Recognition of a DUF3227 protein by a helical minibinder

The target is a DUF3227 domain-containing protein from the TACK group of archaea.

Its sequence, possibly one domain of the protein: MLGVNVGDLLRKASEALGPSIHDVLKFHLRKNLGEDPFLVVEKNPRRFLDALMLTAGSENAVVYLKLLCIQLNKMGININETEFINAFKERKPDKLKKALGLT

The starting binder, 81 residues long: SNPLLLLIALLAFWAQQAEKNEDDRKELEEIIENVAKKVKSEKAKELAKKAKEAVKKGDFEEGRKYLKELLEEVEEEEEEQ

Predicted structure:
Amino acid sequence: MLGVNVGDLLRKASEALGPSIHDVLKFHLRKNLGEDPFLVVEKNPRRFLDALMLTAGSENAVVYLKLLCIQLNKMGININETEFINAFKERKPDKLKKALGLT
Amino acid sequence: SNPLLLLIALLAFWAQQAEKNEDDRKELEEIIENVAKKVKSEKAKELAKKAKEAVKKGDFEEGRKYLKELLEEVEEEEEEQ
């Protein structure tokens, strides 16, 4: 609650997918980006999406984002899937913050 | 980093979630079919087909079971190569 940000929410949602998905994907994303991917997504969602597509392919990227959305809804954040996924096309976090109810 | 392995793992998790959404079930079915075309061994192809048939019938517990077995089979194939 206090200090909740985009990166923290998405990290939590990703962790809910289990270590076989979360830890493996995080490792490869960190290698590609040169830093923690959940800090990158806080600043530049498009850079996160591009790295995800390069690391896992477009099909995996879409499925992963869909699963994140499902986990976020289970956490009580009422999120529209289309709005959520489209927010990652932006280089600024404004739309993603709005989709997550942080603005 | 094997994209096919990641996809199979995501599908197994997604099968657990798909029960309540018919559009998701149809999409899951389609992606499992594509996986069946990409796997190499006859055992892996059979497991993928069984997973697809289970999801098609709405038996997501069985579908997830076959997807987990498929993941193990593909992992073993990667280690032997």
């Amino acid at each position: 609650m206090l200090g909740v940000n985009v990166g923290d929410l998405l990290r939590k949602a990703s962790e809910a997918l289990g270590p076989s998905i979360h830890d493996v994907l995080k490792f490869h994303l960190r290698k590609n980006l040169g830093e923690d991917p959940f800090l990158v997504v806080e600043k530049n969602p498009r850079r996160f999406l591009d790295a995800l597509m390069l690391t896992a392919g477009s099909e995996n990227a879409v499925v992963y984002l869909k699963l994140l959305c499902i986990q976020l809804n289970k956490m009580g954040i009422n999120i529209n899937e289309t709005e959520f996924i489209n927010a990652f096309k932006e280089r600024k976090p404004d739309k993603l913050k709005k989709a997550l109810g942080l603005t | 980093s094997n994209p096919l392995l990641l996809l199979i793992a995501l599908l197994a998790f997604w099968a657990q979630q798909a029960e309540k959404n018919e559009d998701d079930r149809k999409e899951l079915e389609e992606i499992i079919e594509n996986v069946a075309k990409k796997v190499k061994s006859e055992k892996a192809k059979e497991l993928a087909k069984k997973a697809k048939e289970a999801v098609k019938k709405g038996d997501f517990e069985e579908g997830r079971k076959y997807l987990k077995e498929l993941l193990e089979e593909v992992e073993e194939e990667e280690e032997e190569q």

The target's site is mostly helical. Nonpolar side chains, including I21, L25, V63, L67 and I70, lie among polar ones such as S20, E59, N60, K66 and K74. All structures and binding effects described here are computed, not measured. Mutated positions belong to the binder, and each variant is built on the current lead, initially the starting design.

1. Relative to the starting design, I to Y at position 31 is predicted to bind far better. The starting design cannot be placed reliably on the target, whereas Y31, in helix 2, rests against target E59 and V63. Its broad ring plausibly helps seat the helix. This variant becomes the current lead.

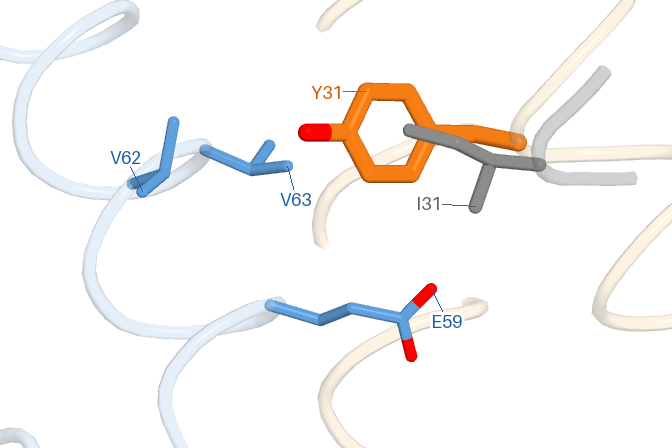
I to Y at position 31, with the old side chain gray, the new one orange, and target E59, V62 and V63 blue. The close-ups each come from a single predicted structure, whose polar contacts are dashed; the text follows the consensus of the predictions, so the two can differ.

2. With W to F at position 14, Q to E at 16 and 17, and N to H at 34, affinity is estimated to be far lower than the current lead's. Residue 14 trades target V63 for I70, and residue 17 exchanges hydrogen bonds to target Q71 and K74 for a K74 salt bridge and I70 contact. H34 hydrogen-bonds to target E59, while residue 16 remains unengaged. The smaller ring may cost packing, but its effect is not isolated.

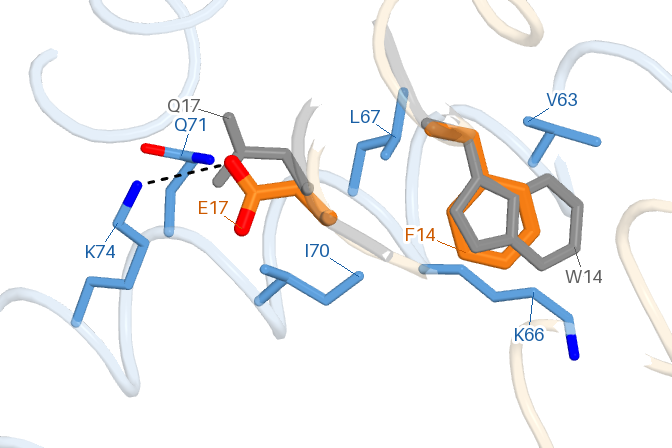
W to F at 14 and Q to E at 17, near target V63, L67, I70 and K74.

3. Of the current lead and a variant with P to R at position 3 and A to N at 9, the better predicted binder is the variant. R3 keeps its backbone hydrogen bond to target N60, adds a bond to the L54 backbone, and lies against A56 and G57. Residue 9, formerly grazing target I21, hydrogen-bonds to S20. Either new bond could help, and both mutations carry forward.

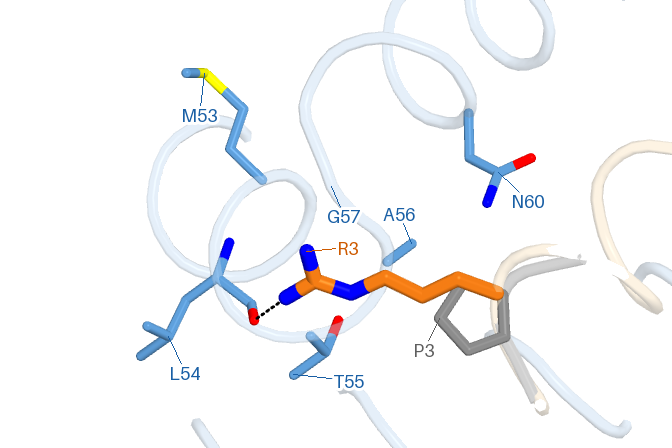
P to R at 3, near target L54, A56, G57 and N60.

4. For Q to H at position 17 with N to R at 34, computed affinity holds steady. Histidine preserves the hydrogen bond to target K74, and arginine turns a glancing contact with target E59 into a salt bridge. Shedding water may offset that pairing's benefit. The lead is unchanged.

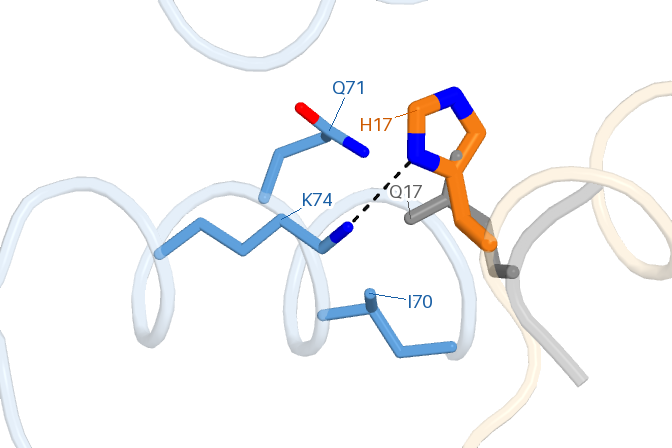
Q to H at 17, near target I70, Q71 and K74.

5. Relative to the current lead, L to P at position 7, L to F at 10 and E to F at 27 are expected to weaken binding greatly. No reliable complex emerges. In the lead, L7's backbone bonds to target N60, L10 nestles among target I21, N60, V63, Y64 and L67, and E27 pairs with target K66. Helix distortion by proline, crowding or the missing charge could each contribute.

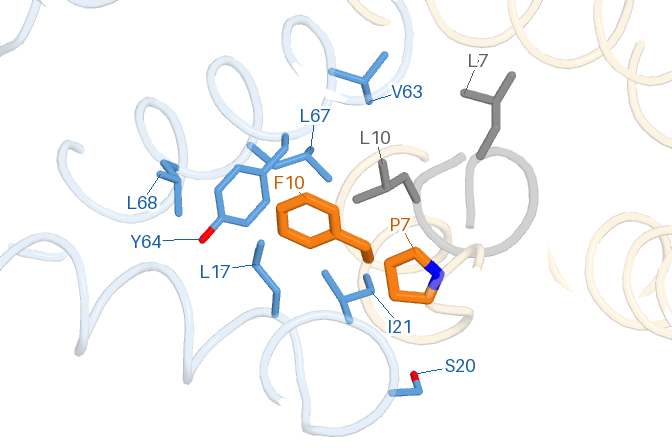
L to F at 10 and L to P at 7, overlaid on the earlier pose near target I21, V63, Y64 and L67.

6. With N to F at position 9, L to V at 10, F to L at 13 and E to M at 27, estimated affinity is far below the lead's. Again the binder's placement is uncertain. The mutations remove the polar partners of target S20 and K66 and shrink side chains facing target I21 and L67, so the cause cannot be singled out.

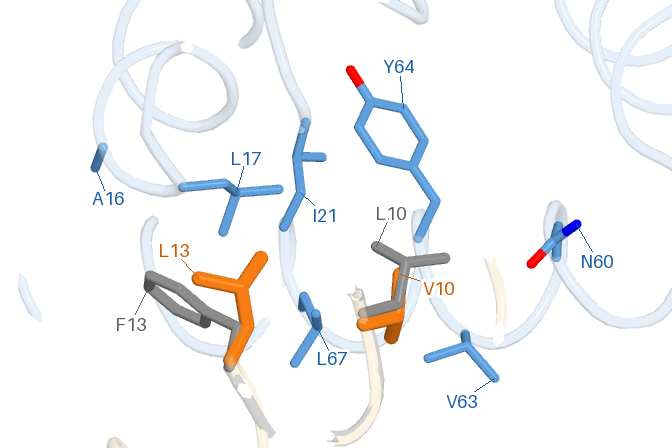
F to L at 13 and L to V at 10, overlaid on the earlier pose near target L17, I21 and L67.

7. Between the current lead and a variant with L to Y at position 6, N to A at 9 and Y to K at 31, the prediction strongly favors the lead. Residue 6 shifts from target L25 and N60 to V24, residue 9 loses its bond to target S20, and binder L7 loses its backbone bond to target N60. K31 retains target V63 and forms a salt bridge with E59, apparently without compensating.

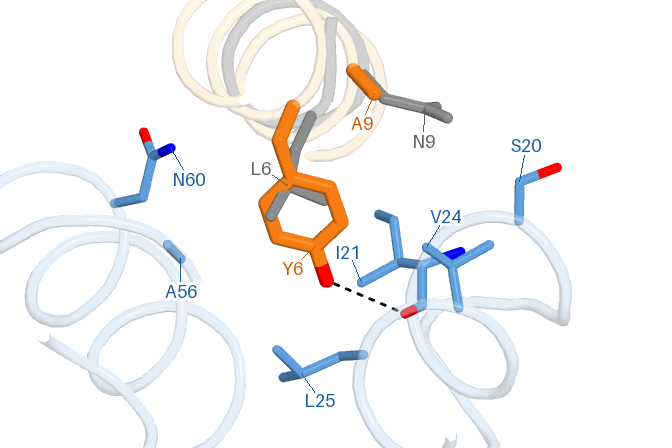
L to Y at 6 and N to A at 9, near target S20, V24, L25 and N60.

8. For R to V at position 3, L to H at 7, F to M at 13 and N to K at 34, modelled affinity declines sharply. Residue 3 loses its bond to target L54, residue 7 its bond to target N60, and residue 13 its contact with target A16 and Q71. Binder L10 and W14 also leave target L67. This general loosening seems to outweigh K34's salt bridge to target E59.

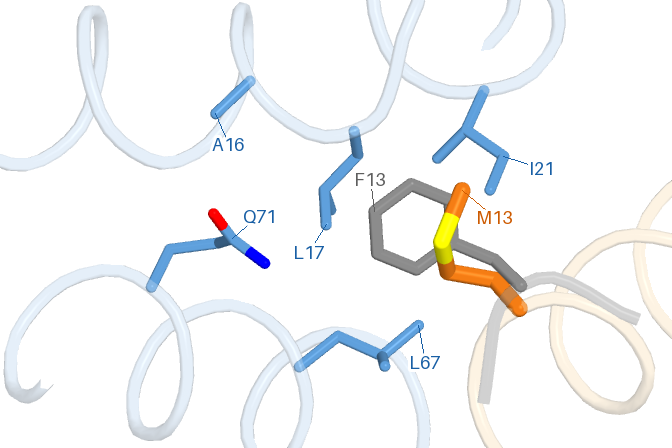
F to M at 13, near target A16, L17, I21, L67 and Q71.

9. Relative to the current lead, D to Y at position 24 with Y to W at 31 is predicted to bind about the same. Previously unengaged, residue 24 now meets target I70. W31 covers target E59 and V63 as tyrosine does, suggesting that either ring serves. Neither mutation is kept.

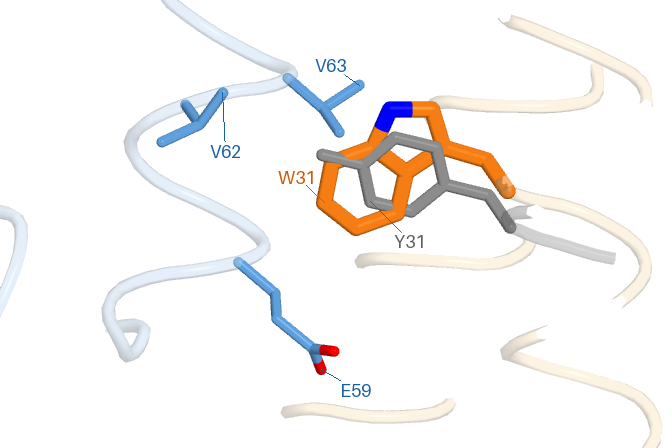
Y to W at 31, near target E59, V62 and V63.

10. With D to Q at position 24, affinity is estimated to be close to the lead's. Glutamine only brushes target I70. Binder W14 gains contact with that residue while binder F13 loses target L67, perhaps an even exchange. The lead stands.

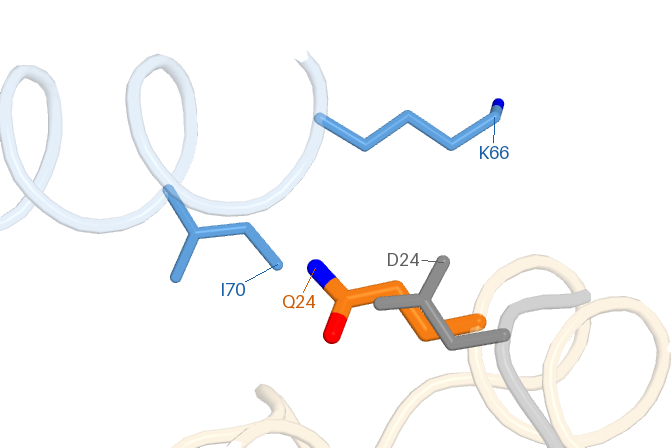
D to Q at 24, near target K66 and I70.

11. Of the current lead and a variant with N to F at position 2, Q to E at 17 and N to S at 34, the variant is expected to bind better. Where N2 has no lasting contact, F2 lies across target V24, H28, T55 and A56. E17 replaces a hydrogen bond to target K74 with a salt bridge and meets I70, while S34 hydrogen-bonds to target E59. The extra buried surface is a plausible contributor, though not isolated. All three mutations carry forward.

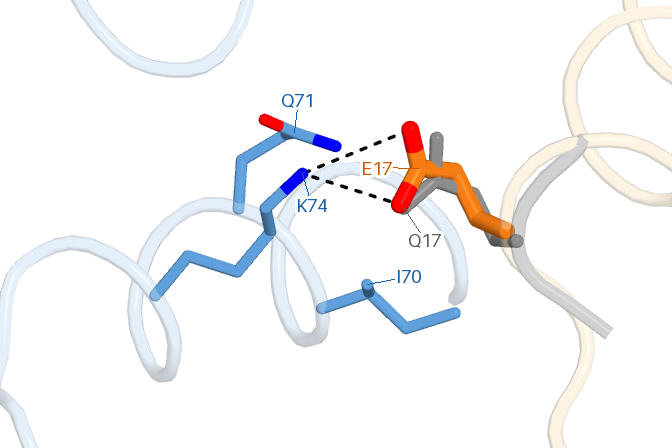
Q to E at 17, near target I70, Q71 and K74.

12. For R to D at position 3, S to Y at 34 and K to H at 38, predicted affinity declines. Aspartate lacks arginine's reach and donor groups, and the bonds to the target's L54 and T55 backbone vanish. Target E59 touches Y34 but loses its hydrogen bond from S34 and salt bridge from K38. Any of these losses may matter.

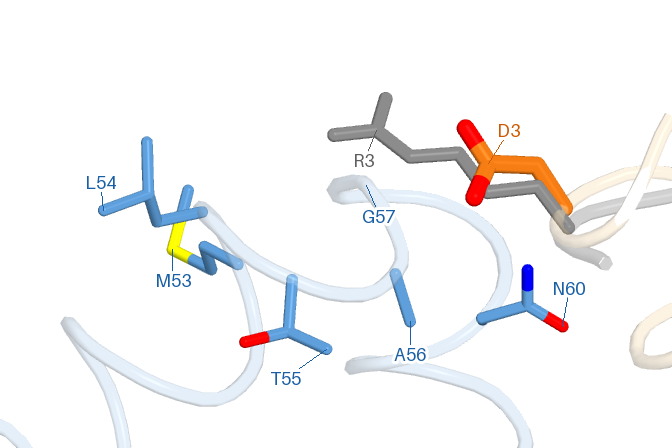
R to D at 3, near target L54, T55, A56 and N60.

13. Relative to the current lead, L to R at position 5, F to A at 13 and W to Y at 14 give similar computed binding. Residue 5 remains unengaged. A13 keeps target L67 but gives up A16, L17, I21 and Q71, while Y14 trades target V63 for I70. The ring at 13 thus appears dispensable here, perhaps because other contacts compensate. The lead is retained.

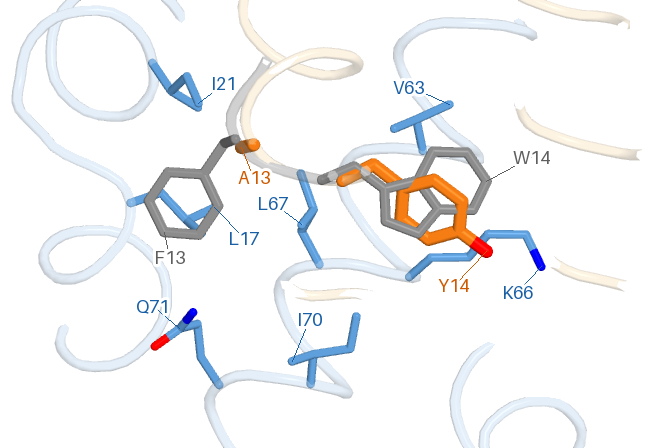
F to A at 13 and W to Y at 14, near target I21, V63, L67 and I70.

14. With R to Q at position 3 and L to E at 11, affinity is estimated to be lower than the lead's. Glutamine still bonds to the target's T55 backbone but misses L54, and glutamate abandons leucine's contact with target V63. Shorter reach and lost nonpolar cover are both possible causes.

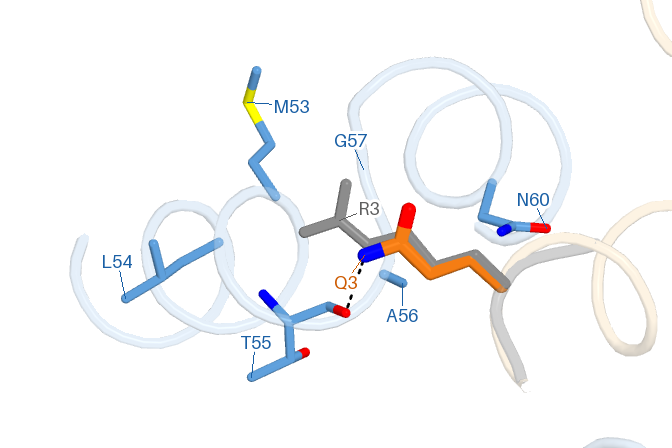
R to Q at 3, near target L54, T55 and A56.

15. Of the current lead and the variant with L to W at position 10, the better predicted binder is the lead, by far. Tryptophan exchanges target I21 for L25, and neighboring contacts shift: binder F2, L6 and L7 lose packing against target A56, N60 and E59 respectively, although other contacts form. With variants 5 and 6, this single mutation suggests a pocket sized for leucine.

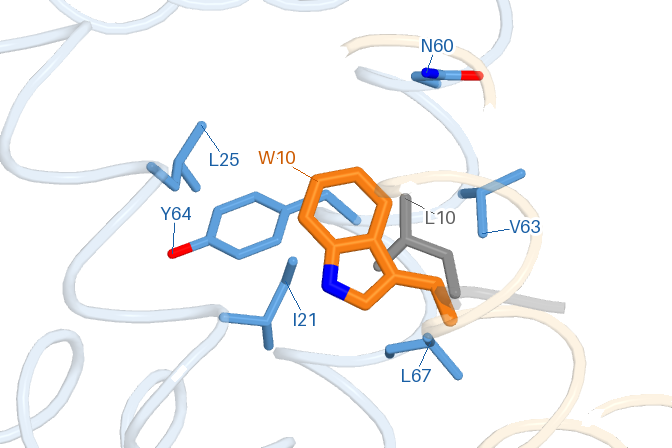
L to W at 10, near target I21, L25, Y64 and L67.

16. For K to E at position 49, modelled affinity is essentially unchanged. This helix 3 position has no persistent target contact with either charge, which probably explains the indifference. The lead stays.

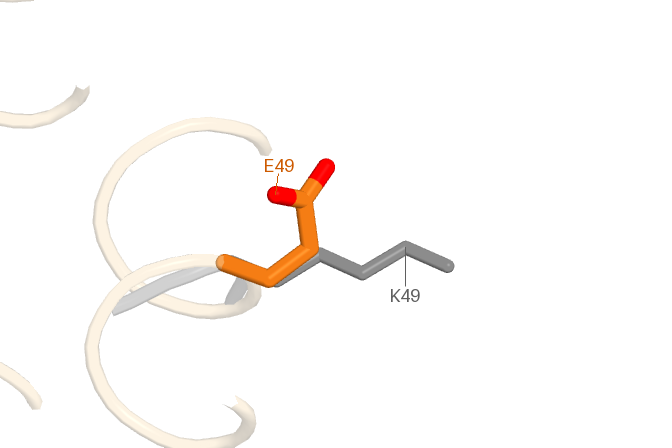
K to E at 49, with no target residue close enough to draw.

17. Relative to the current lead, L to D at position 7 with E to R at 17 is predicted to bind far worse. No dependable binding arrangement is found. In the lead, L7 lies against target E59 and E17 pairs with target K74, so each mutation could bring like charges together.

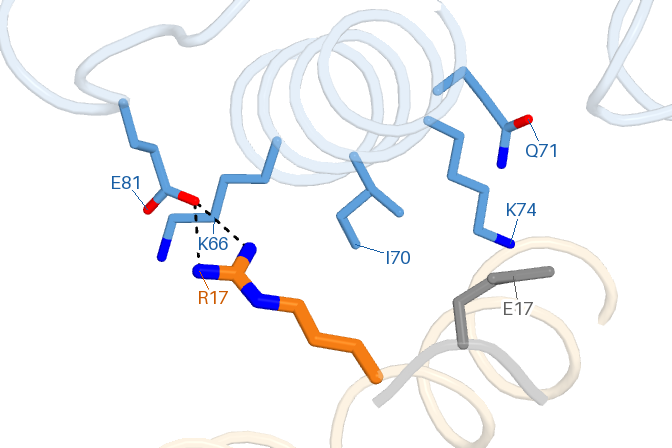
E to R at 17, near target K66, I70 and K74.

18. With D to Q at position 24, K to E at 49, F to G at 60 and E to K at 76, affinity is estimated to be higher than the lead's. Q24 skims target I70, and the others make no lasting contact before or after. Elsewhere, binder N9 regains a bond to target S20, while binder R3 loses its bond to target T55. The first two mutations are neutral when tried singly, and the contacts do not explain the gain. All four are kept.

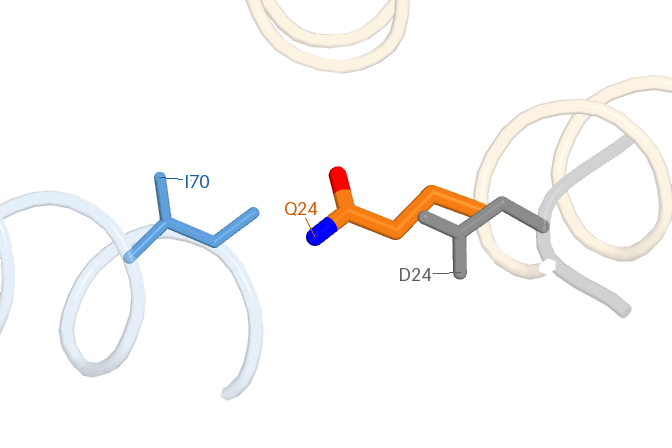
D to Q at 24, near target I70.

Variant 18 is the best overall, with a confidently modelled interface and far better predicted binding than the starting design.

Its sequence: SFRLLLLINLLAFWAQEAEKNEDQRKELEEYIESVAKKVKSEKAKELAEKAKEAVKKGDGEEGRKYLKELLEEVEKEEEEQ

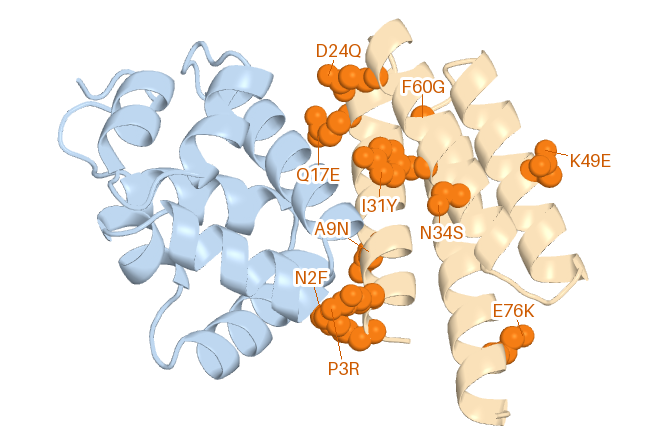
The final complex, with the target pale blue, the binder pale orange, and side chains that differ from the start as orange spheres.

The predictions favor a binder whose first helix lays a nonpolar face across the site. Leucine at 10, fitted among target I21, V63, Y64 and L67, has the clearest support on that face. Leucines at 6 and 7 flank target N60, and an aromatic ring at 14 covers target K66 and L67, while position 13 appears more forgiving. On helix 2, an aromatic residue at 31 is favored against target E59 and V63.

Combined mutations give less direct support for phenylalanine at 2, arginine at 3 reaching the target's L54 backbone, and asparagine at 9 facing target S20. The favored design also matches its polar partners: binder E17 and E27 meet target K74 and K66, and binder S34 and K38 meet target E59. The predictions argue against resizing residue 10 and, more tentatively, against proline or polar residues at 7, shorter side chains at 3, and like charges beside target E59 or K74.